Side-chain substitutions in a minibinder against an archaeal YgjP-like protein

The target is an archaeal YgjP-like metallopeptidase domain-containing protein.

Target sequence: MGSNPIPRINRKPRSKILQNTTIMDVKVIKSEKRRRTISAKRINGEILLYVSNSLSSEKIEKYIEWAKKRFEAEDRKKNLTEGDANKNLENTAKELNREYFNNELKWSKIEYSTEQNSKMFGNCHTRDKIIRVSDRLLKMPKFVHDYVVVHELAHLKVPAHNEQFWNFVYKYSMTERARGYLMAVAMSD

Starting minibinder: MDQAFLDMLRRIAARLVLSPEDRRYFDEVIRRAARGELSRAEWREFFDFLDRRLAEQFPGYGSQLQ

Computed backbone of the complex, before any changes:
């Protein structure tokens, strides 16, 4: 149990490019056997995209981008899980619960989501009490990040966006500014 | 009131198609906000107005927060 395979990490010199993101190559593999299915696998750090011989080059290019985004999101999720990000998020939620909700809210799990095709910055599964907020918030001002956490915490008490919900959320003093910020971001998406 | 915030609201509205009545409402809200004259209830009404207009005019807007 005590040994996972450790990737051999040889830090070869790279060019002067600063590497804050994963760069992924995609190899396209065409097959006569595939009729309409598209699949992508990652083997030894390389993305293999399996496509039909009949697929147009424009569609193949779109699926290349789809595959890159999928595995980039997977890598970000792994990094968040292995680091302190979700622990820090839990601590922030506890602080906001104490400050704005009299420490009365309870949740099963709160974590960052790395889903690519969602314009959603947060959600609350009220039955399971699982809260997810977008990892995009890590690149936004803290007042915006914390507003989303407050918003989702409030759903533990008020599921609908009615007057009671907004009375609850507007206890957070930066709500108007954060709403405006997120509206502006949404219009750029 | 924070001028950068009000400028952001103006940029949002500039990308919306607003009727003359909606434009007058928007302008009045911004004028009163600049003077610190909006209540919390008035801010909520204003953001609900913006949310509705964005949902009507920008595909995929909405459900950003459940």
């Amino acid at each position: 149990m005590g040994s996972n395979p450790i990737p051999r990490i040889n830090r070869k010199p790279r060019s002067k490019i600063l590497q804050n993101t994963t760069i992924m190559d995609v190899k396209v593999i065409k097959s006569e056997k595939r009729r309409r299915t598209i699949s992508a696998k990652r083997i030894n750090g390389e993305i293999l995209l399996y496509v039909s011989n009949s697929l147009s080059s424009e569609k193949i290019e779109k699926y290349i981008e789809w595959a890159k985004k999928r595995f980039e999101a997977e890598d970000r999720k792994k990094n968040l899980t292995e680091g302190d990000a979700n622990k820090n998020l839990e601590n922030t939620a506890k602080e906001l619960n104490r400050e704005y909700f009299n420490n009365e809210l309870k949740w099963s799990k709160i974590e960052y989501s790395t889903e690519q095709n969602s314009k959603m910055f947060g959600n609350c599964h009220t039955r399971d009490k699982i809260i997810r907020v977008s990892d995009r918030l890590l690149k936004m001002p803290k007042f915006v990040h914390d507003y989303v956490v407050v918003h989702e915490l409030a759903h533990l008490k008020v599921p609908a966006h009615n007057e009671q919900f907004w009375n609850f959320v507007y206890k957070y003093s930066m709500t108007e500014r954060a709403r405006g910020y997120l509206m502006a971001v949404a219009m750029s998406d | 009131m924070d001028q950068a915030f009000l400028d952001m609201l103006r940029r949002i509205a500039a990308r919306l198609v607003l009727s003359p009545e909606d434009r007058r409402y928007f302008d009045e809200v911004i004028r009163r906000a600049a003077r610190g004259e909006l209540s919390r209830a008035e801010w909520r009404e204003f953001f609900d107005f913006l949310d509705r207009r964005l949902a009507e005019q920008f595909p995929g807007y909405g459900s950003q927060l459940q």

All structures and binding effects here are computed rather than measured, and they may be mistaken.

1. F5M+P59E alters binder Phe5, which lies in helix 1 against target Glu176 and Arg177, and Pro59, a loop residue with no lasting contact. The prediction is strongly unfavorable, so the starting design remains the reference. Met5 keeps the same partners and Glu59 only grazes target Lys119. The contacts do not explain the loss, though both substitutions add flexibility.

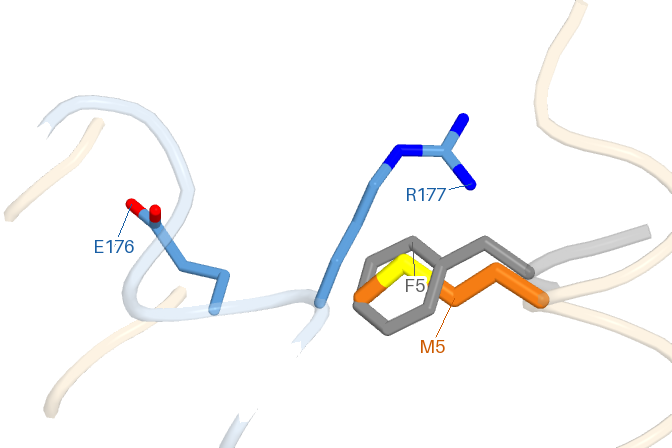
F5M beside target Glu176 and Arg177, with the old side chain gray, the new one orange and target residues blue. Each close-up shows one of several predicted models, with close polar atoms joined by dashes; the text follows the consensus of the predictions, so the two can differ.

2. R40E+Y61N replaces binder Arg40, in helix 3 at the edge of target Tyr170 and Lys171, and the loop residue Tyr61, which rests on target Ala186. The variant will presumably bind far more weakly than the reference and is dropped. No reliable pose emerges. Either the charge reversal or the loss of the aromatic ring could be responsible.

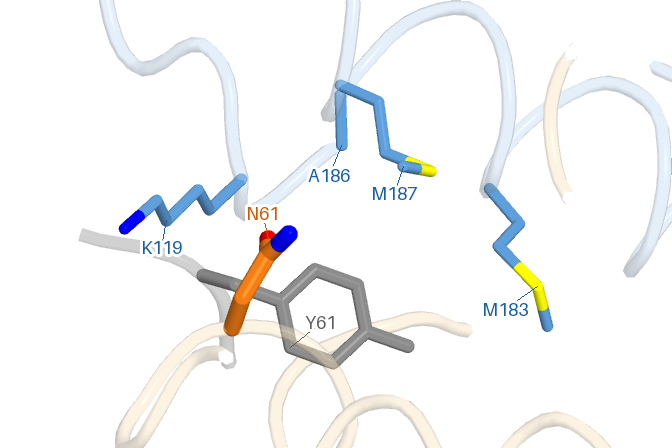
Y61N with target Lys119, Met183, Ala186 and Met187.

3. F47L shrinks a binder residue in helix 3 that contacts target Glu176, Arg179, Gly180 and Met183. The substitution enhances predicted affinity and enters the reference. Leu47 gives up Gly180 but keeps the others, suggesting that a smaller hydrophobic side chain sits more comfortably against this target helix.

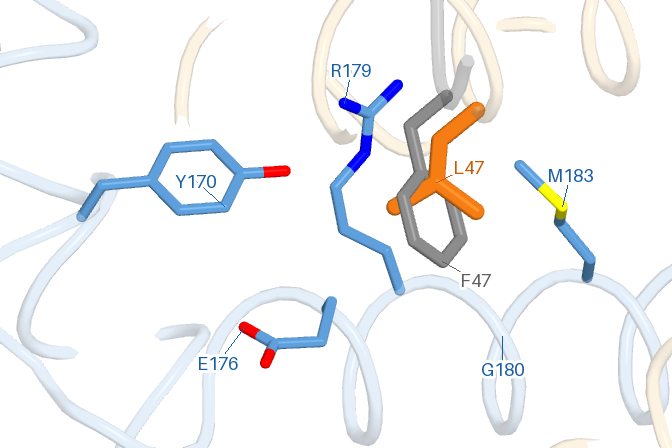
F47L with target Tyr170, Glu176, Arg179, Gly180 and Met183.

4. L47F+Q64L reverses that substitution and replaces binder Gln64, which in the reference leans on target Lys119 from the C-terminal loop. The modeled complex is essentially unaffected, and the reference stands. Phe47 regains target Gly180, while Leu64 packs against target Phe121 and Ala186 and forms a backbone hydrogen bond with Phe121. Since leucine is preferred at 47, Leu64 may be offsetting the reversal.

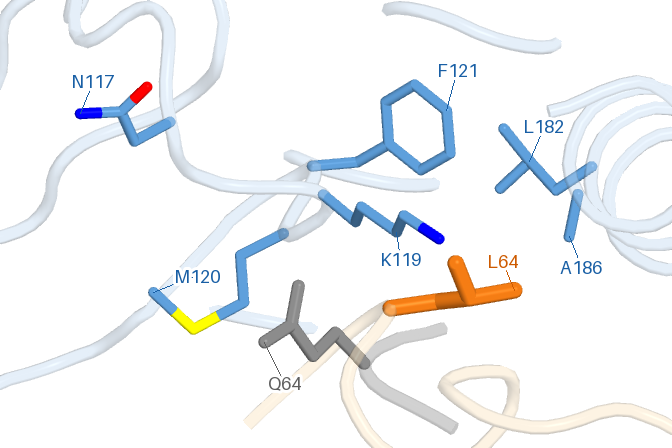
Q64L with target Asn117, Lys119, Met120, Phe121, Leu182 and Ala186.

5. M1F+F5I+L50K+F58V changes binder Met1, which skims target Arg177; Phe5, on target Glu176 and Arg177; Leu50, on target Met183; and Phe58, on target Met187. The computed effect is highly unfavorable, and none is kept. The variant has no dependable pose. A charged lysine against Met183 is a plausible cause, but it is not tested alone.

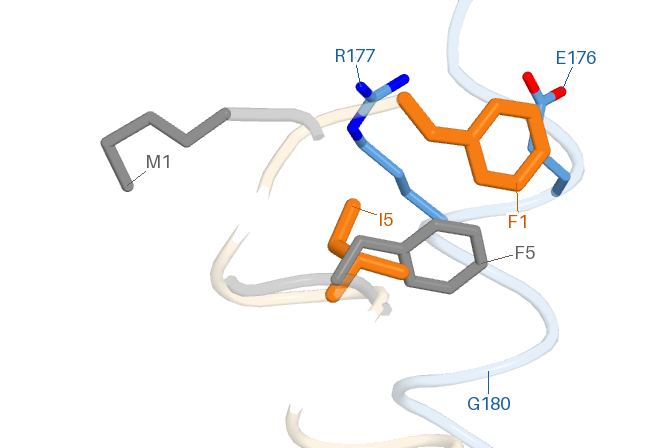
F5I and M1F with target Glu176, Arg177 and Gly180, the variant superposed on the earlier design's pose.

6. G62E+Q64W alters binder Gly62, which has no steady partner, and Gln64, on target Lys119. Binding is expected to be much weaker, and the reference is retained. Glu62 brushes target Lys119, Trp64 lies on target Arg179, Leu182 and Met183, and binder Leu65 now meets Arg179. The bulky indole, or the loss of glycine's backbone freedom, may force the tail into a poorer arrangement.

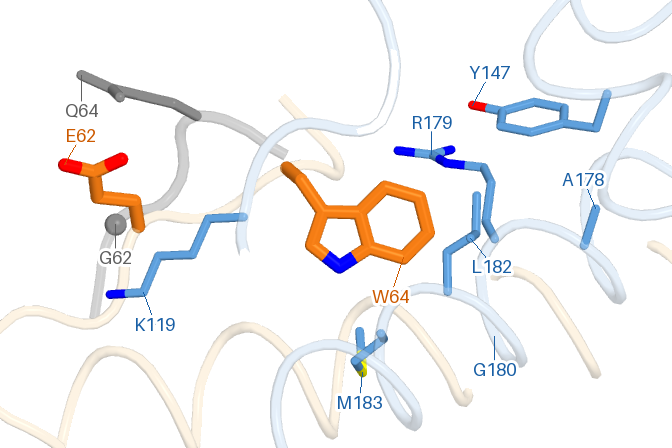
Q64W and G62E with target Lys119, Tyr147, Ala178, Arg179, Gly180, Leu182 and Met183, the old binder superposed on the new pose.

7. R44E+L50F+F58I+G60S replaces binder Arg44, lying against target Trp166 and Tyr170; Leu50, on target Met183; Phe58, on target Met187; and Gly60, just touching target Lys119. The set sharply reduces predicted affinity and is discarded. No convincing pose is found. Glutamate may suit the aromatic rings less well than arginine, though the other substitutions could equally be to blame.

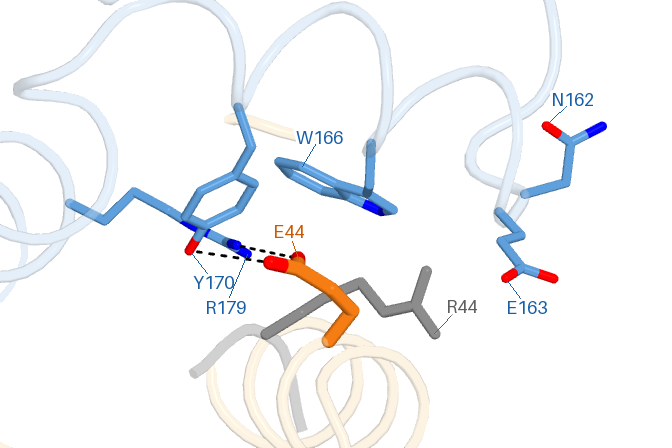
R44E with target Asn162, Glu163, Trp166, Tyr170 and Arg179.

8. W43H reduces the binder ring that rests on target Glu176 from helix 3. In the model, the complex is about as stable as before, and Trp43 stays. His43 still covers Glu176, and binder Arg40 gains a salt bridge to it, while binder Phe5 loses that residue and Ile12 loses target Met187. The full indole seems dispensable, perhaps because gains and losses balance.

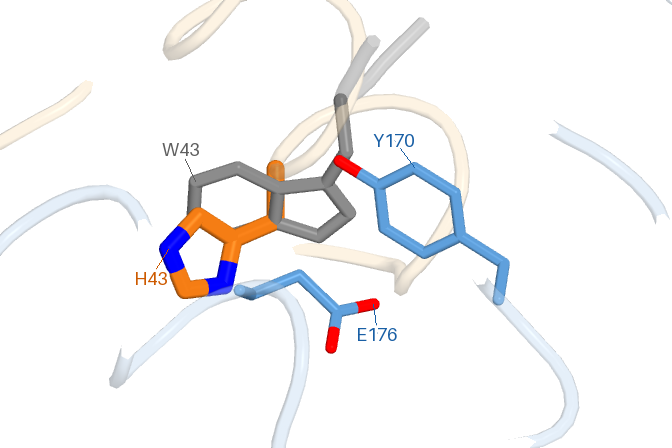
W43H with target Tyr170 and Glu176.

9. F5Q+R40H+Q64D+Q66V changes binder Phe5, on target Glu176 and Arg177; Arg40, near target Tyr170 and Lys171; Gln64, on target Lys119; and Gln66, whose backbone hydrogen-bonds to target His151. The predicted result is very unfavorable, and the set is rejected. Gln5 and His40 hydrogen-bond to target Arg177 and Glu176, respectively, but Asp64 makes only glancing contacts and Val66 shifts to target Arg179 and Met183. The new bonds probably cannot repay the lost aromatic packing and displaced tail.

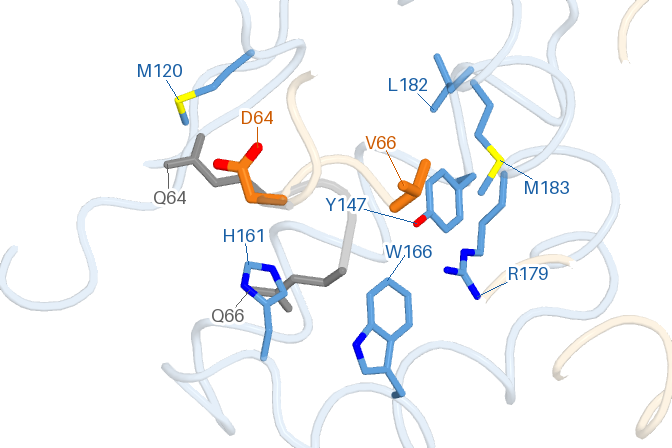
Q66V and Q64D with target Met120, Tyr147, His161, Trp166, Arg179, Leu182 and Met183, the old binder superposed on the new pose.

10. L50E+L65R puts charges in place of binder Leu50, on target Met183, and Leu65, on target Phe121. The variant will presumably bind far less well and is set aside. It adopts no trustworthy pose, perhaps because charged groups are costly to bury against nonpolar partners. Lysine, phenylalanine and glutamate at binder position 50 have each accompanied such a result, though never alone.

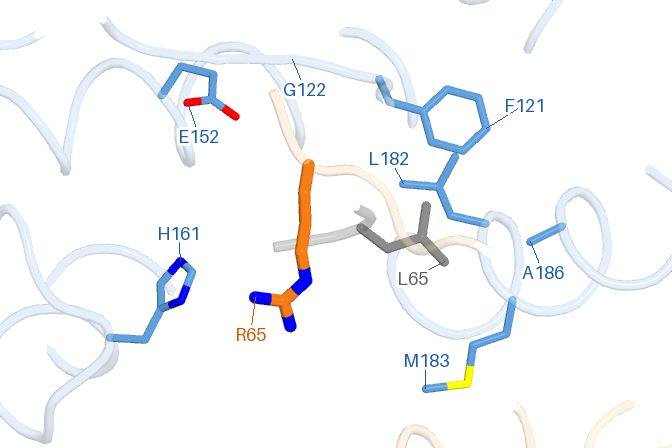
L65R with target Phe121, Gly122, Glu152, His161, Leu182, Met183 and Ala186, the variant superposed on the earlier design's pose.

11. L47T alters the binder leucine that spans target Glu176, Arg179 and Met183. The substitution greatly reduces computed affinity, so Leu47 remains. Thr47 reaches only Arg179. With leucine also ahead of phenylalanine, the site appears to favor a medium-sized hydrophobic side chain, threonine being too short and polar.

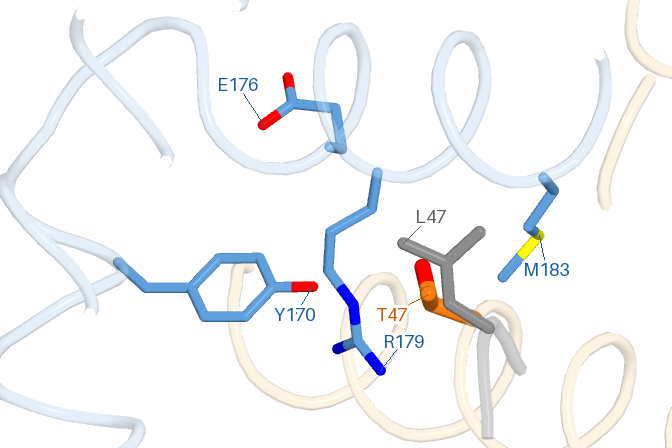
L47T with target Tyr170, Glu176, Arg179 and Met183.

12. S63P+Q66S changes binder Ser63, which has no stable contact, and the terminal Gln66, bonded through its backbone to target His151. The modeled complex is stabilized, and both substitutions join the reference. Pro63 only skims target Lys119 and Met120. Ser66 packs on target Asn123 and hydrogen-bonds to the backbones of target Gly122 and Cys124. Its own backbone bonds to target His151, Glu152, His155 and His161, and its side chain also engages Glu152. Serine's small size may let the terminus settle into this polar pocket while proline stiffens the approach, but their contributions are not separated.

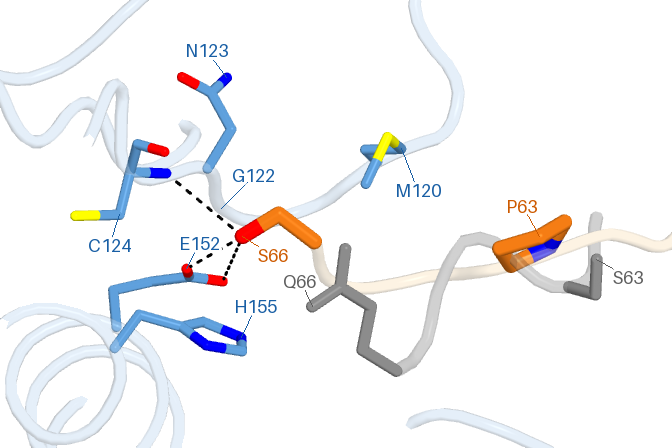
Q66S and S63P with target Met120, Gly122, Asn123, Cys124, Glu152 and His155, the old binder superposed on the new pose.

13. M8L+V29S+F58V+Q64L replaces binder Met8, on target Gly180, Tyr181 and Ala184; Val29, in helix 2 without a steady target contact; Phe58, on target Met187; and Gln64, now on target Phe121 and Ala186. The prediction is favorable, and all four are carried forward. Leu8 keeps the same partners, Ser29 gains none, and Val58 only grazes Met187. Leu64 retains its packing and backbone bond with Phe121 and exchanges Ala186 for target Leu182 and Met183. This nonpolar packing may explain the gain, in keeping with step 4.

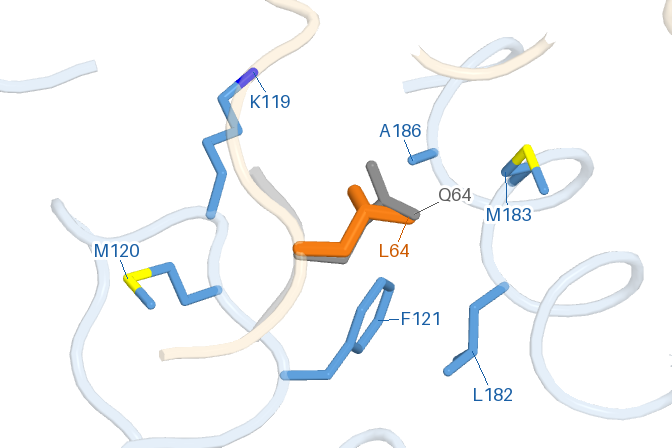
Q64L with target Lys119, Met120, Phe121, Leu182, Met183 and Ala186.

14. L8M+Y61E changes binder Leu8, on target Gly180, Tyr181 and Ala184, and Tyr61, on target Ala186 and Met187. Much weaker binding is expected, and the reference holds. Met8 keeps leucine's partners, whereas Glu61 leaves the nonpolar patch for target Lys119, and the backbone of binder Ser66 loses its bonds to target His151 and Glu152. Together with step 2, this suggests that Tyr61 helps seat the tail, although neither step isolates it.

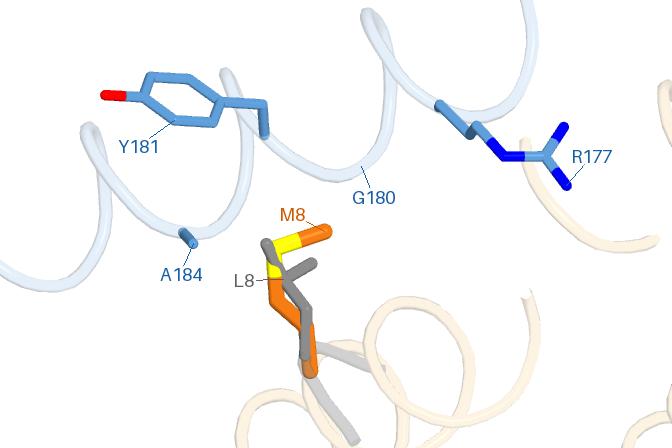
L8M with target Arg177, Gly180, Tyr181 and Ala184.

15. R11F+R40A replaces binder Arg11, in helix 1 at the fringe of target Met187, and Arg40, which now packs and hydrogen-bonds with target Tyr170 and forms a salt bridge with target Glu176. The pair is about neutral for predicted affinity and is not adopted. Phe11 settles on Met187, Ala40 only brushes Tyr170, and binder Asp2 loses its salt bridge to target Arg177. New packing may compensate for the lost polar contacts, or those contacts may contribute little.

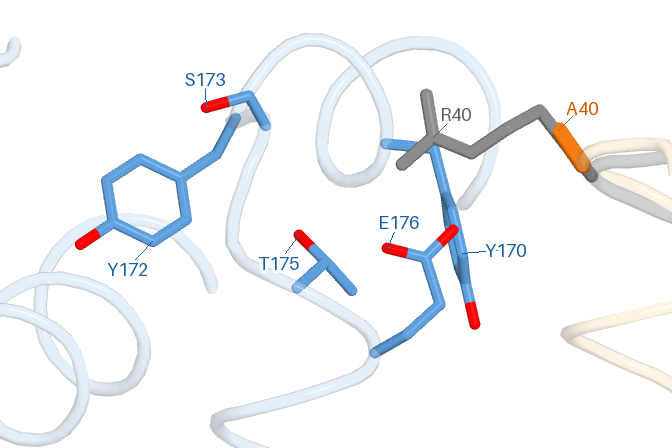
R40A with target Tyr170, Tyr172, Ser173, Thr175 and Glu176.

The best design is that of step 13, carrying M8L+V29S+F47L+F58V+S63P+Q64L+Q66S. It is predicted to bind far better than the starting design, with a confidently modeled interface.

Final minibinder: MDQAFLDLLRRIAARLVLSPEDRRYFDESIRRAARGELSRAEWREFLDFLDRRLAEQVPGYGPLLS

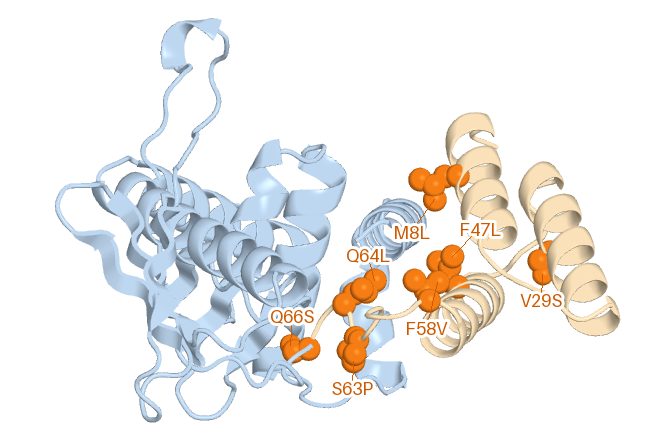
The whole final complex, with the target pale blue, the binder pale orange and side chains that differ from the start as orange spheres.

The predictions favor nonpolar coverage of the target helix from Glu176 to Met187, supplied by binder Phe5, Leu8, Ile12, Leu47, Leu54 and Tyr61. The evidence is clearest at 47, where leucine does better than phenylalanine and much better than threonine. Around this core, binder Asp2, Arg40 and Asp48 pair with target Arg177, Glu176 and Arg179, respectively, and binder Arg44 lies on target Trp166 and Tyr170. Binder positions 40 and 43 appear to allow some change.

The predictions also favor a seated tail: proline at binder position 63, leucines at 64 and 65 against target Phe121 and its nonpolar surroundings, and a small polar residue at 66 beside target His151, Glu152 and His155. They disfavor designs that replace binder Phe5 or Leu50, make Tyr61 polar, charge Leu65, or put tryptophan or aspartate at 64, although each of these cautions rests on combined substitutions.